# Mutating an antibody Fv against a bacterial DUF2187 family protein

The starting design was an antibody Fv, a heavy and a light variable domain, set against a strand-and-loop surface of a bacterial DUF2187 family protein.

Target sequence: EILIRREGTTMPEEQPTPPPPVEVGAIVKINAGEDKGEEAKVIAVYTNSVAVELNKMQKNGTLARTVLSHKEYSKK

Starting design: VH: EVQLVESGGGLVQPGGSLRLSCAASGFTFSSYGMSWVRQAPGKGLEWVANIKSDGSKTYYLDSLKGRFTISRDNAKNSLYLQMNSLRAEDTAVYYCARSSDYGPDVYDPWGQGTLVTVSS VL: DIQMTQSPSSLSASVGDRVTITCRASQGIKLFLAWYQQKPGKAPKLLLYAISHLASGVPSRFSGSGSGTDFTLTISSLQPEDFATYYCQQSLSIPFTFGQGTKVEIK

Structure prediction before any mutation:
Amino acid sequence: EILIRREGTTMPEEQPTPPPPVEVGAIVKINAGEDKGEEAKVIAVYTNSVAVELNKMQKNGTLARTVLSHKEYSKK
Amino acid sequence: EVQLVESGGGLVQPGGSLRLSCAASGFTFSSYGMSWVRQAPGKGLEWVANIKSDGSKTYYLDSLKGRFTISRDNAKNSLYLQMNSLRAEDTAVYYCARSSDYGPDVYDPWGQGTLVTVSS
Amino acid sequence: DIQMTQSPSSLSASVGDRVTITCRASQGIKLFLAWYQQKPGKAPKLLLYAISHLASGVPSRFSGSGSGTDFTLTISSLQPEDFATYYCQQSLSIPFTFGQGTKVEIK
Repeated sequence: EILIRREGTTMPEEQPTPPPPVEVGAIVKINAGEDKGEEAKVIAVYTNSVAVELNKMQKNGTLARTVLSHKEYSKK
Repeated sequence: EVQLVESGGGLVQPGGSLRLSCAASGFTFSSYGMSWVRQAPGKGLEWVANIKSDGSKTYYLDSLKGRFTISRDNAKNSLYLQMNSLRAEDTAVYYCARSSDYGPDVYDPWGQGTLVTVSS
Repeated sequence: DIQMTQSPSSLSASVGDRVTITCRASQGIKLFLAWYQQKPGKAPKLLLYAISHLASGVPSRFSGSGSGTDFTLTISSLQPEDFATYYCQQSLSIPFTFGQGTKVEIK
């Protein structure tokens, strides 16, 4: 069975690892750093962190991207 | 096997237009963001445009806005690039690229490319 | 725009050599750094994402490191099939810029 890192899907693990704390597409609340208190959408899940998009429009017309360790956000 | 096959390249005069197509197979096309990346002969890679999986948003290299339009037809598993008012500096191999399973705008796989030559 | 500058532009190396390619971003790009391999006449192929994670099927002799603005691709023991051009790419902010490339040639 294949896991895919897209909205609503998961990618198969290549070796035993703990399940990720969130899935791509989830909304999280940021608990630390300069964006504390903001909500963000998970766009990628890595071993020790997630990449997220914030609801902050940049000058170039895209949403800001940042990285949070798994300790720096909570599920909503 | 995931495949992306570009077509529609060719020789065109400055000021002309071309429409590039990319046929996707081997994956659920509507689940992935797609991009065009180009490479002038003997030069490096340059991002052109991307489009969200549902077609709801498009983004472009600023210098190409108004001349190039990215679009997709999820029912036909196809990505398009309409190129208008072509200039010599648009001469390049144009690659269709899928956003990877590892995150958006990290590209895996790429098509083999289609050559666009803009010359008198 | 975030500029990506690779060093060196080209290098010659022998099979078995350790090869190091650097990539510098004009501003911090966090984990949003990928590396691609391109052989002549072929499409690029993803090697690494998020600085140091190997894409599926990529041999373990490839590794990535770095943080902030400075990043390195290392090939621990160069193989004949590794002669290619390598590109770094940032995916933090549009335009999603690539480095100018580093050509690795056989000595």

Every structure and binding effect described here was computed, not measured. Residues are numbered sequentially along each chain, without an antibody numbering scheme.

The light chain supplied most of the contacts. Light K30, L31 and F32 gathered around target T66 and V67, light Y49 and A50 lay against target Y46, and light I94 rested on target N60 and T62. Heavy Y59 also touched target T62, and heavy Y102 made a backbone hydrogen bond with target Y46. Both chains met at target R65.

Each mutant was built from, and compared with, the best design up to that point, called the parent sequence.

## Light Y49L

Light Y49, a framework residue, packed against target Y46. Changing it to leucine was predicted to weaken binding greatly.

The mutant had no reliable placement on the target. Leucine is hydrophobic but lacks tyrosine's flat ring and reach, which may be needed to cover another aromatic side chain.

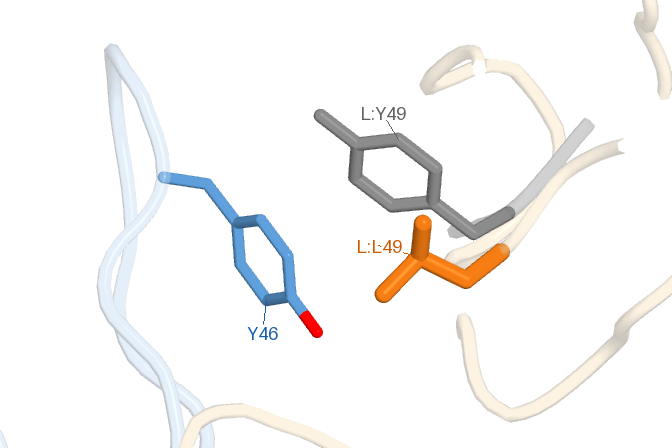
Light Y49L beside target Y46, with the old side chain in gray, the new one in orange and target residues in blue. Each close-up shows one of several predicted models, with close polar atoms joined by dashes; a bond that most other predictions lack is treated as absent in the text.

## Heavy S31D and light F32H

Heavy S31, in CDR-H1, had no consistent target contact, while light F32, in CDR-L1, packed against target A51, R65, T66 and V67. With both mutations, predicted engagement was severely impaired.

No dependable complex emerged. A smaller, more polar histidine plausibly suits that largely nonpolar patch less well than phenylalanine, though the added aspartate may share the blame.

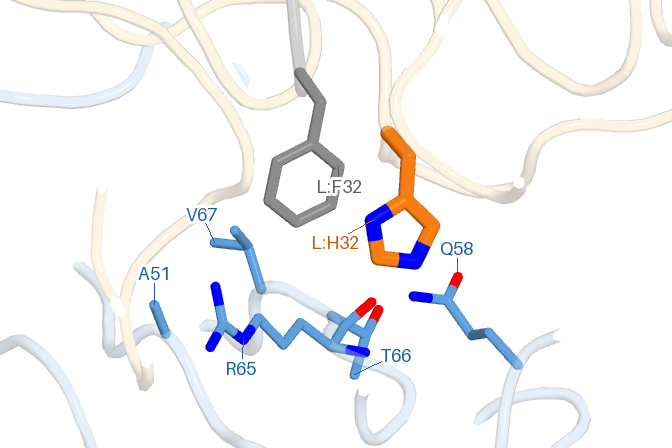
Light F32H among target A51, Q58, R65, T66 and V67.

## Heavy D105G

Heavy D105, in CDR-H3, formed a salt bridge with target R65. With glycine there, the modelled grip loosened sharply.

The binding position became uncertain. Glycine removes the arginine's charge partner and makes the loop more flexible, and either could explain the loss.

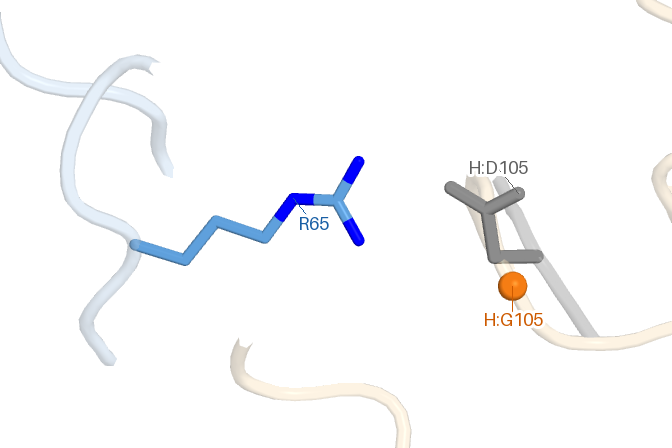
Heavy D105G near target R65, with the mutant laid onto the parent's pose.

## Heavy S100D and light L92P

Heavy S100, in CDR-H3, made no regular contact, and light L92, in CDR-L3, leaned on target R65. For this double mutant, predicted binding deteriorated badly.

It found no convincing pose. Proline restricts the backbone and could have distorted CDR-L3, but its effect cannot be separated from that of the new charge in CDR-H3.

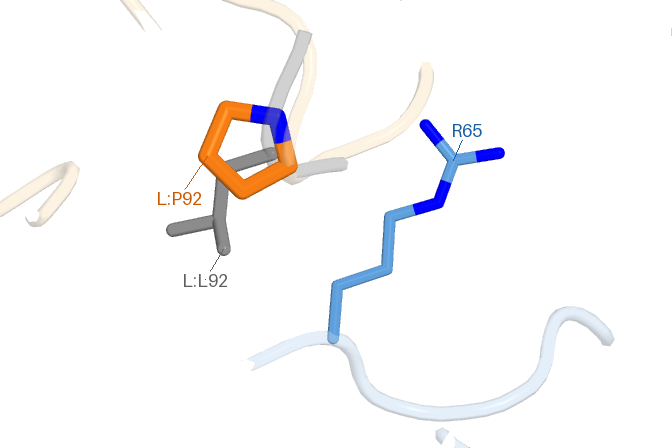
Light L92P near target R65, with the mutant laid onto the parent's pose.

## Heavy K52L and P104H

Heavy K52, in CDR-H2, only grazed target E53, whereas heavy P104, in CDR-H3, packed against target I43 and R65. Modelled with the target, the mutant appeared to be a much weaker binder.

Its contacts were too uncertain to read. Histidine may have cost the loop proline's rigidity and compact fit, and losing the lysine's charge may also have mattered.

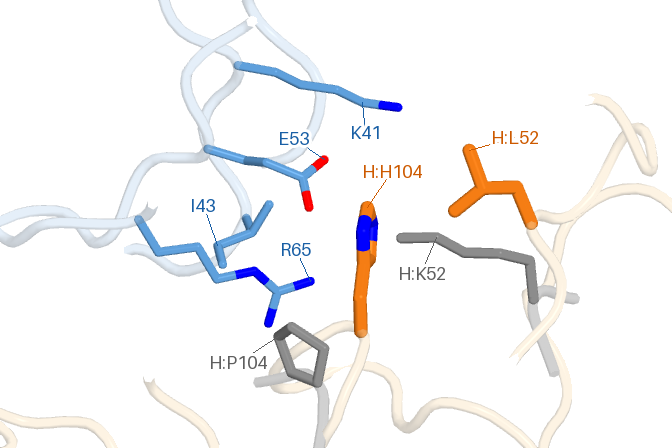
Heavy P104H and K52L with target K41, I43, E53 and R65.

## Light S91T and L92I

These CDR-L3 neighbours both met target R65, light S91 through a backbone hydrogen bond and light L92 through packing. Together the mutations had essentially no effect on predicted binding.

Light T91 kept the hydrogen bond, while light I92 only brushed the arginine. A bond made through the backbone can survive a side-chain swap, which probably helped. The parent sequence was retained.

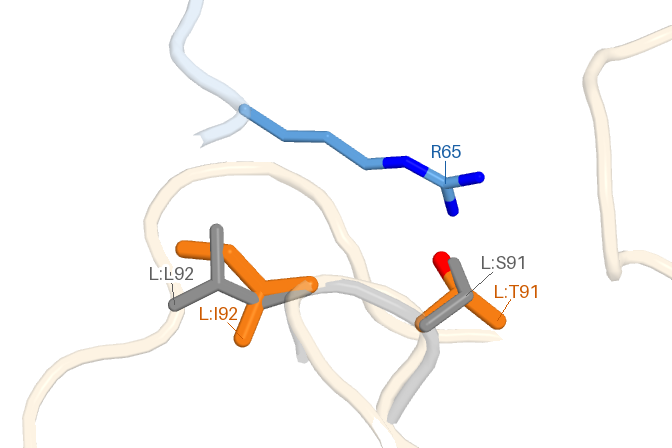
Light S91T and L92I next to target R65.

## Heavy S31R and S53N

Neither heavy S31 nor heavy S53, in CDR-H2, had a lasting contact with the target. Once the binder took on both mutations, its computed engagement fell steeply.

The mutant could not be placed with confidence, and the parent's contacts do not explain why.

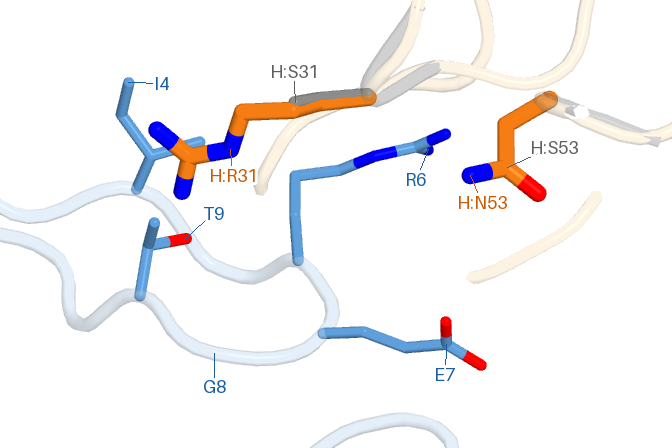
Heavy S53N and S31R with target I4, R6, E7, G8 and T9, with the mutant laid onto the parent's pose.

## Heavy S100Q

Heavy S100, which lacked a regular target contact, was next changed alone, to glutamine. The predicted grip became far looser.

No trustworthy pose remained, although there had been no direct contact to lose. A small residue here may help shape CDR-H3, an idea that also fits the earlier mutant containing heavy S100D.

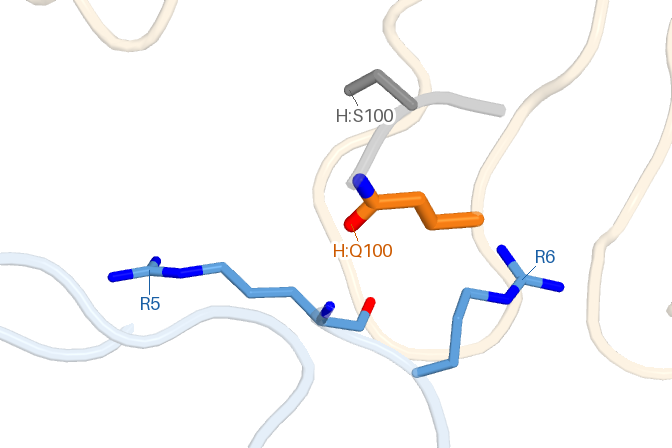
Heavy S100Q with target R5 and R6, with the mutant laid onto the parent's pose.

## Heavy S53K

This mutation put a long, positively charged lysine in place of heavy S53, which had no settled partner on the target. Binding was predicted to deteriorate greatly.

The complex was again poorly defined, for reasons the contacts leave open. Both lysine and the earlier asparagine are larger than serine, so limited room is one possibility.

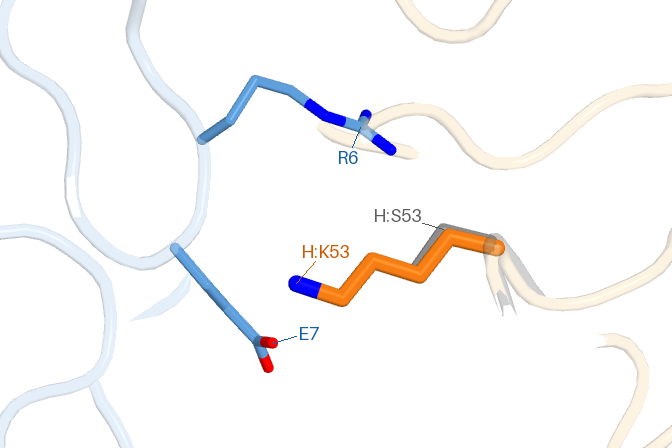
Heavy S53K with target R6 and E7, with the mutant laid onto the parent's pose.

## Light H53E

Light H53, in CDR-L2, made only glancing contact with target T47. In the modelled complex, the glutamate mutant looked like a stronger binder.

Light E53 touched target T47 just as faintly, so the contacts do not account for the gain, although a carboxylate is a reasonable partner for a threonine hydroxyl. This mutant became the parent sequence.

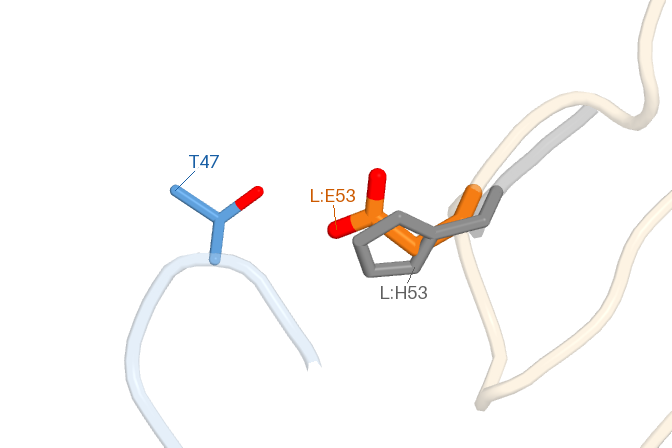
Light H53E beside target T47.

## Heavy D105E and light L92K

Heavy D105 held the salt bridge to target R65, and light L92 packed against the same arginine. The two mutations were predicted to weaken binding drastically.

No clear binding mode survived. Glutamate keeps the charge but may overreach, while lysine brings a positive charge close to the arginine. Either could have been responsible.

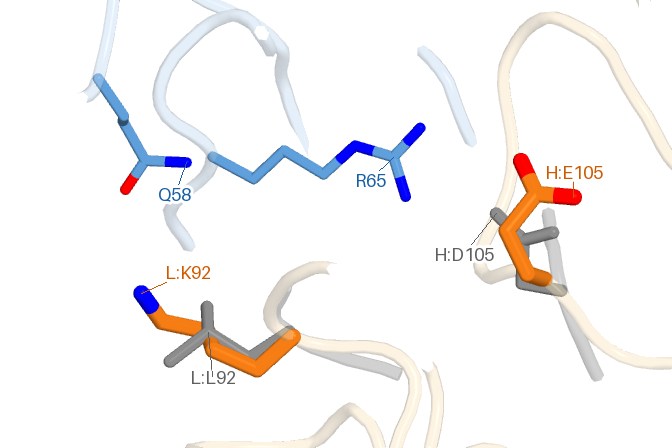
Heavy D105E and light L92K with target Q58 and R65.

## Light L54F and S93T

Light L54, in CDR-L2, had no persistent contact, and light S93, in CDR-L3, just reached target Q58 and N60. With this pair, predicted engagement was greatly enhanced.

Light T93 hydrogen-bonded to both target residues, while light F54 still had no regular contact. Threonine's extra methyl group may hold its hydroxyl toward the two amides, though an indirect contribution from the phenylalanine cannot be excluded. Both mutations joined light E53 in the parent sequence.

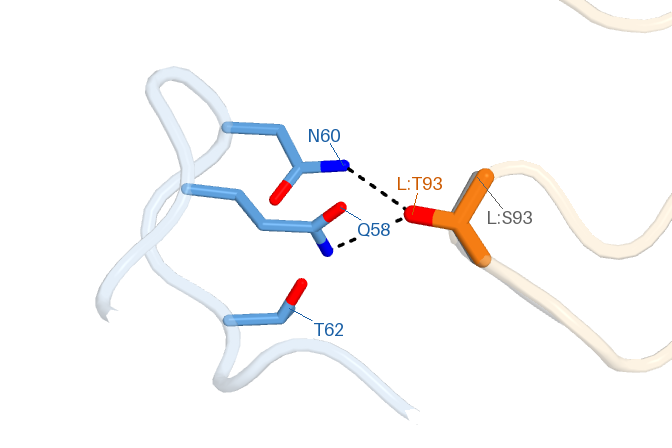
Light S93T with target Q58, N60 and T62.

## Heavy P104D and light S91I

Heavy P104 lay against target I43 and R65, and light S91 made its backbone hydrogen bond with target R65. The computed grip of this mutant slackened dramatically.

Heavy D104 packed on target A44 instead, while light I91 kept the backbone bond. Heavy Y102 lost its hydrogen bond with target Y46 and picked up packing against target K41. A charged aspartate is probably a poor replacement for proline beside a hydrophobic isoleucine.

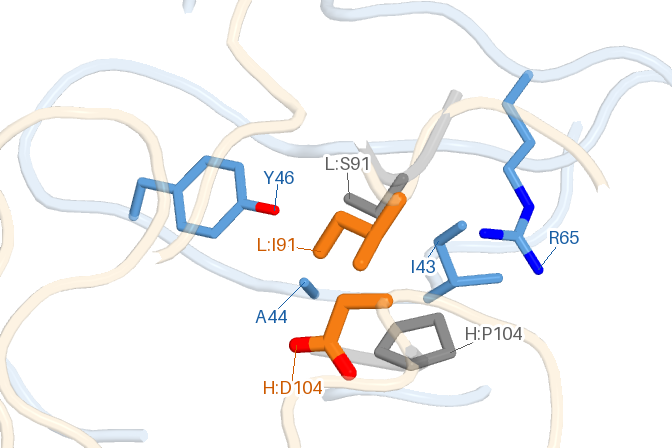
Heavy P104D and light S91I with target I43, A44, Y46 and R65.

## Heavy S99D and light S91I

Light S91I, at the position bonded to target R65, was now paired with a mutation at heavy S99, a CDR-H3 residue without a stable contact. For this combination, predicted binding improved.

Light I91 preserved the backbone bond, and heavy D99 gained no regular partner. Heavy Y102 again lost its bond with target Y46, heavy P104 stopped packing on target R65, and heavy K52 came near that like-charged arginine. These changes do not explain the gain, but the result points to heavy P104D as the likelier problem in the previous mutant. Both mutations were carried forward.

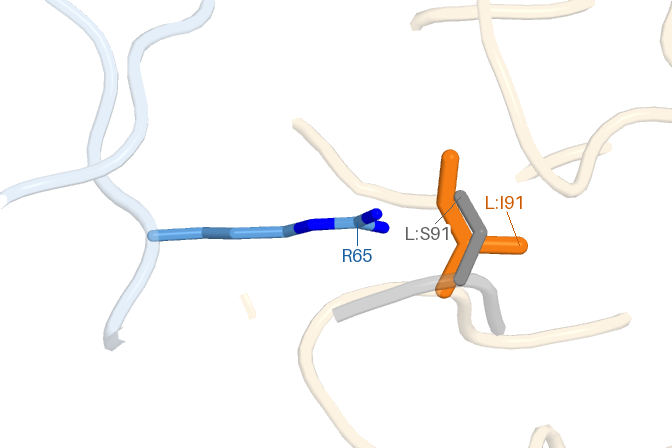
Light S91I next to target R65.

## Light E53H and T93S

These mutations restored two starting residues. In the current parent sequence, light E53 packed on target T47 and hydrogen-bonded to its side chain and backbone, while light T93 bonded to target Q58 and N60. The modelled mutant seemed a weaker binder.

Light H53 kept both bonds to target T47 and packed on target Y46, as light L31 now did too. Light S93 held target N60 but lost Q58. That missing bond is a plausible cause, although the two reversions were not separated. The parent sequence stayed.

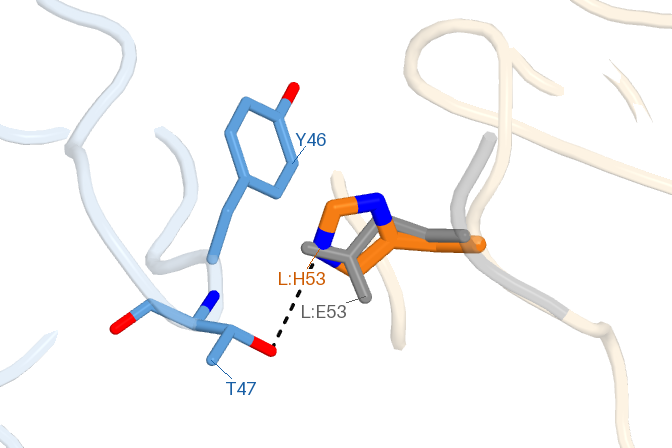
Light E53H with target Y46 and T47.

## The final design

The best design carried heavy S99D and light H53E, L54F, S91I and S93T. It was predicted to bind far better than the start, with a confidently modelled interface.

Final design: VH: EVQLVESGGGLVQPGGSLRLSCAASGFTFSSYGMSWVRQAPGKGLEWVANIKSDGSKTYYLDSLKGRFTISRDNAKNSLYLQMNSLRAEDTAVYYCARDSDYGPDVYDPWGQGTLVTVSS VL: DIQMTQSPSSLSASVGDRVTITCRASQGIKLFLAWYQQKPGKAPKLLLYAISEFASGVPSRFSGSGSGTDFTLTISSLQPEDFATYYCQQILTIPFTFGQGTKVEIK

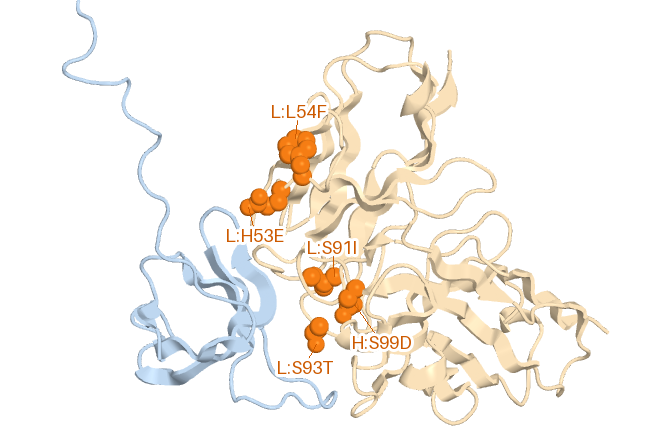
The whole final complex, with the target in pale blue, the binder in pale orange and side chains that differ from the start as orange spheres.

## What this target wants from a binder

The predictions favored surrounding target R65 with a salt bridge from aspartate at heavy 105, a backbone hydrogen bond from light 91, and nonpolar packing from light F32 and L92. Light 91 accepted threonine or isoleucine in paired mutants. Elsewhere, they favored tyrosine at light 49 against target Y46 and proline at heavy 104 against target I43.

At the target's loops, the preferred side chains were polar: glutamate at light 53 by target T47 and, with less direct evidence, threonine at light 93 bridging target Q58 and N60. Light K30, L31 and I94 and heavy Y59 completed the interface but were never varied.

The predictions argued against giving up the aromatic ring at light 49, removing the charge at heavy 105, or enlarging the serines at heavy 53 and 100, despite their lack of contacts. Paired mutants also cautioned against histidine at light 32, proline or lysine at light 92, glutamate at heavy 105, and replacing heavy P104.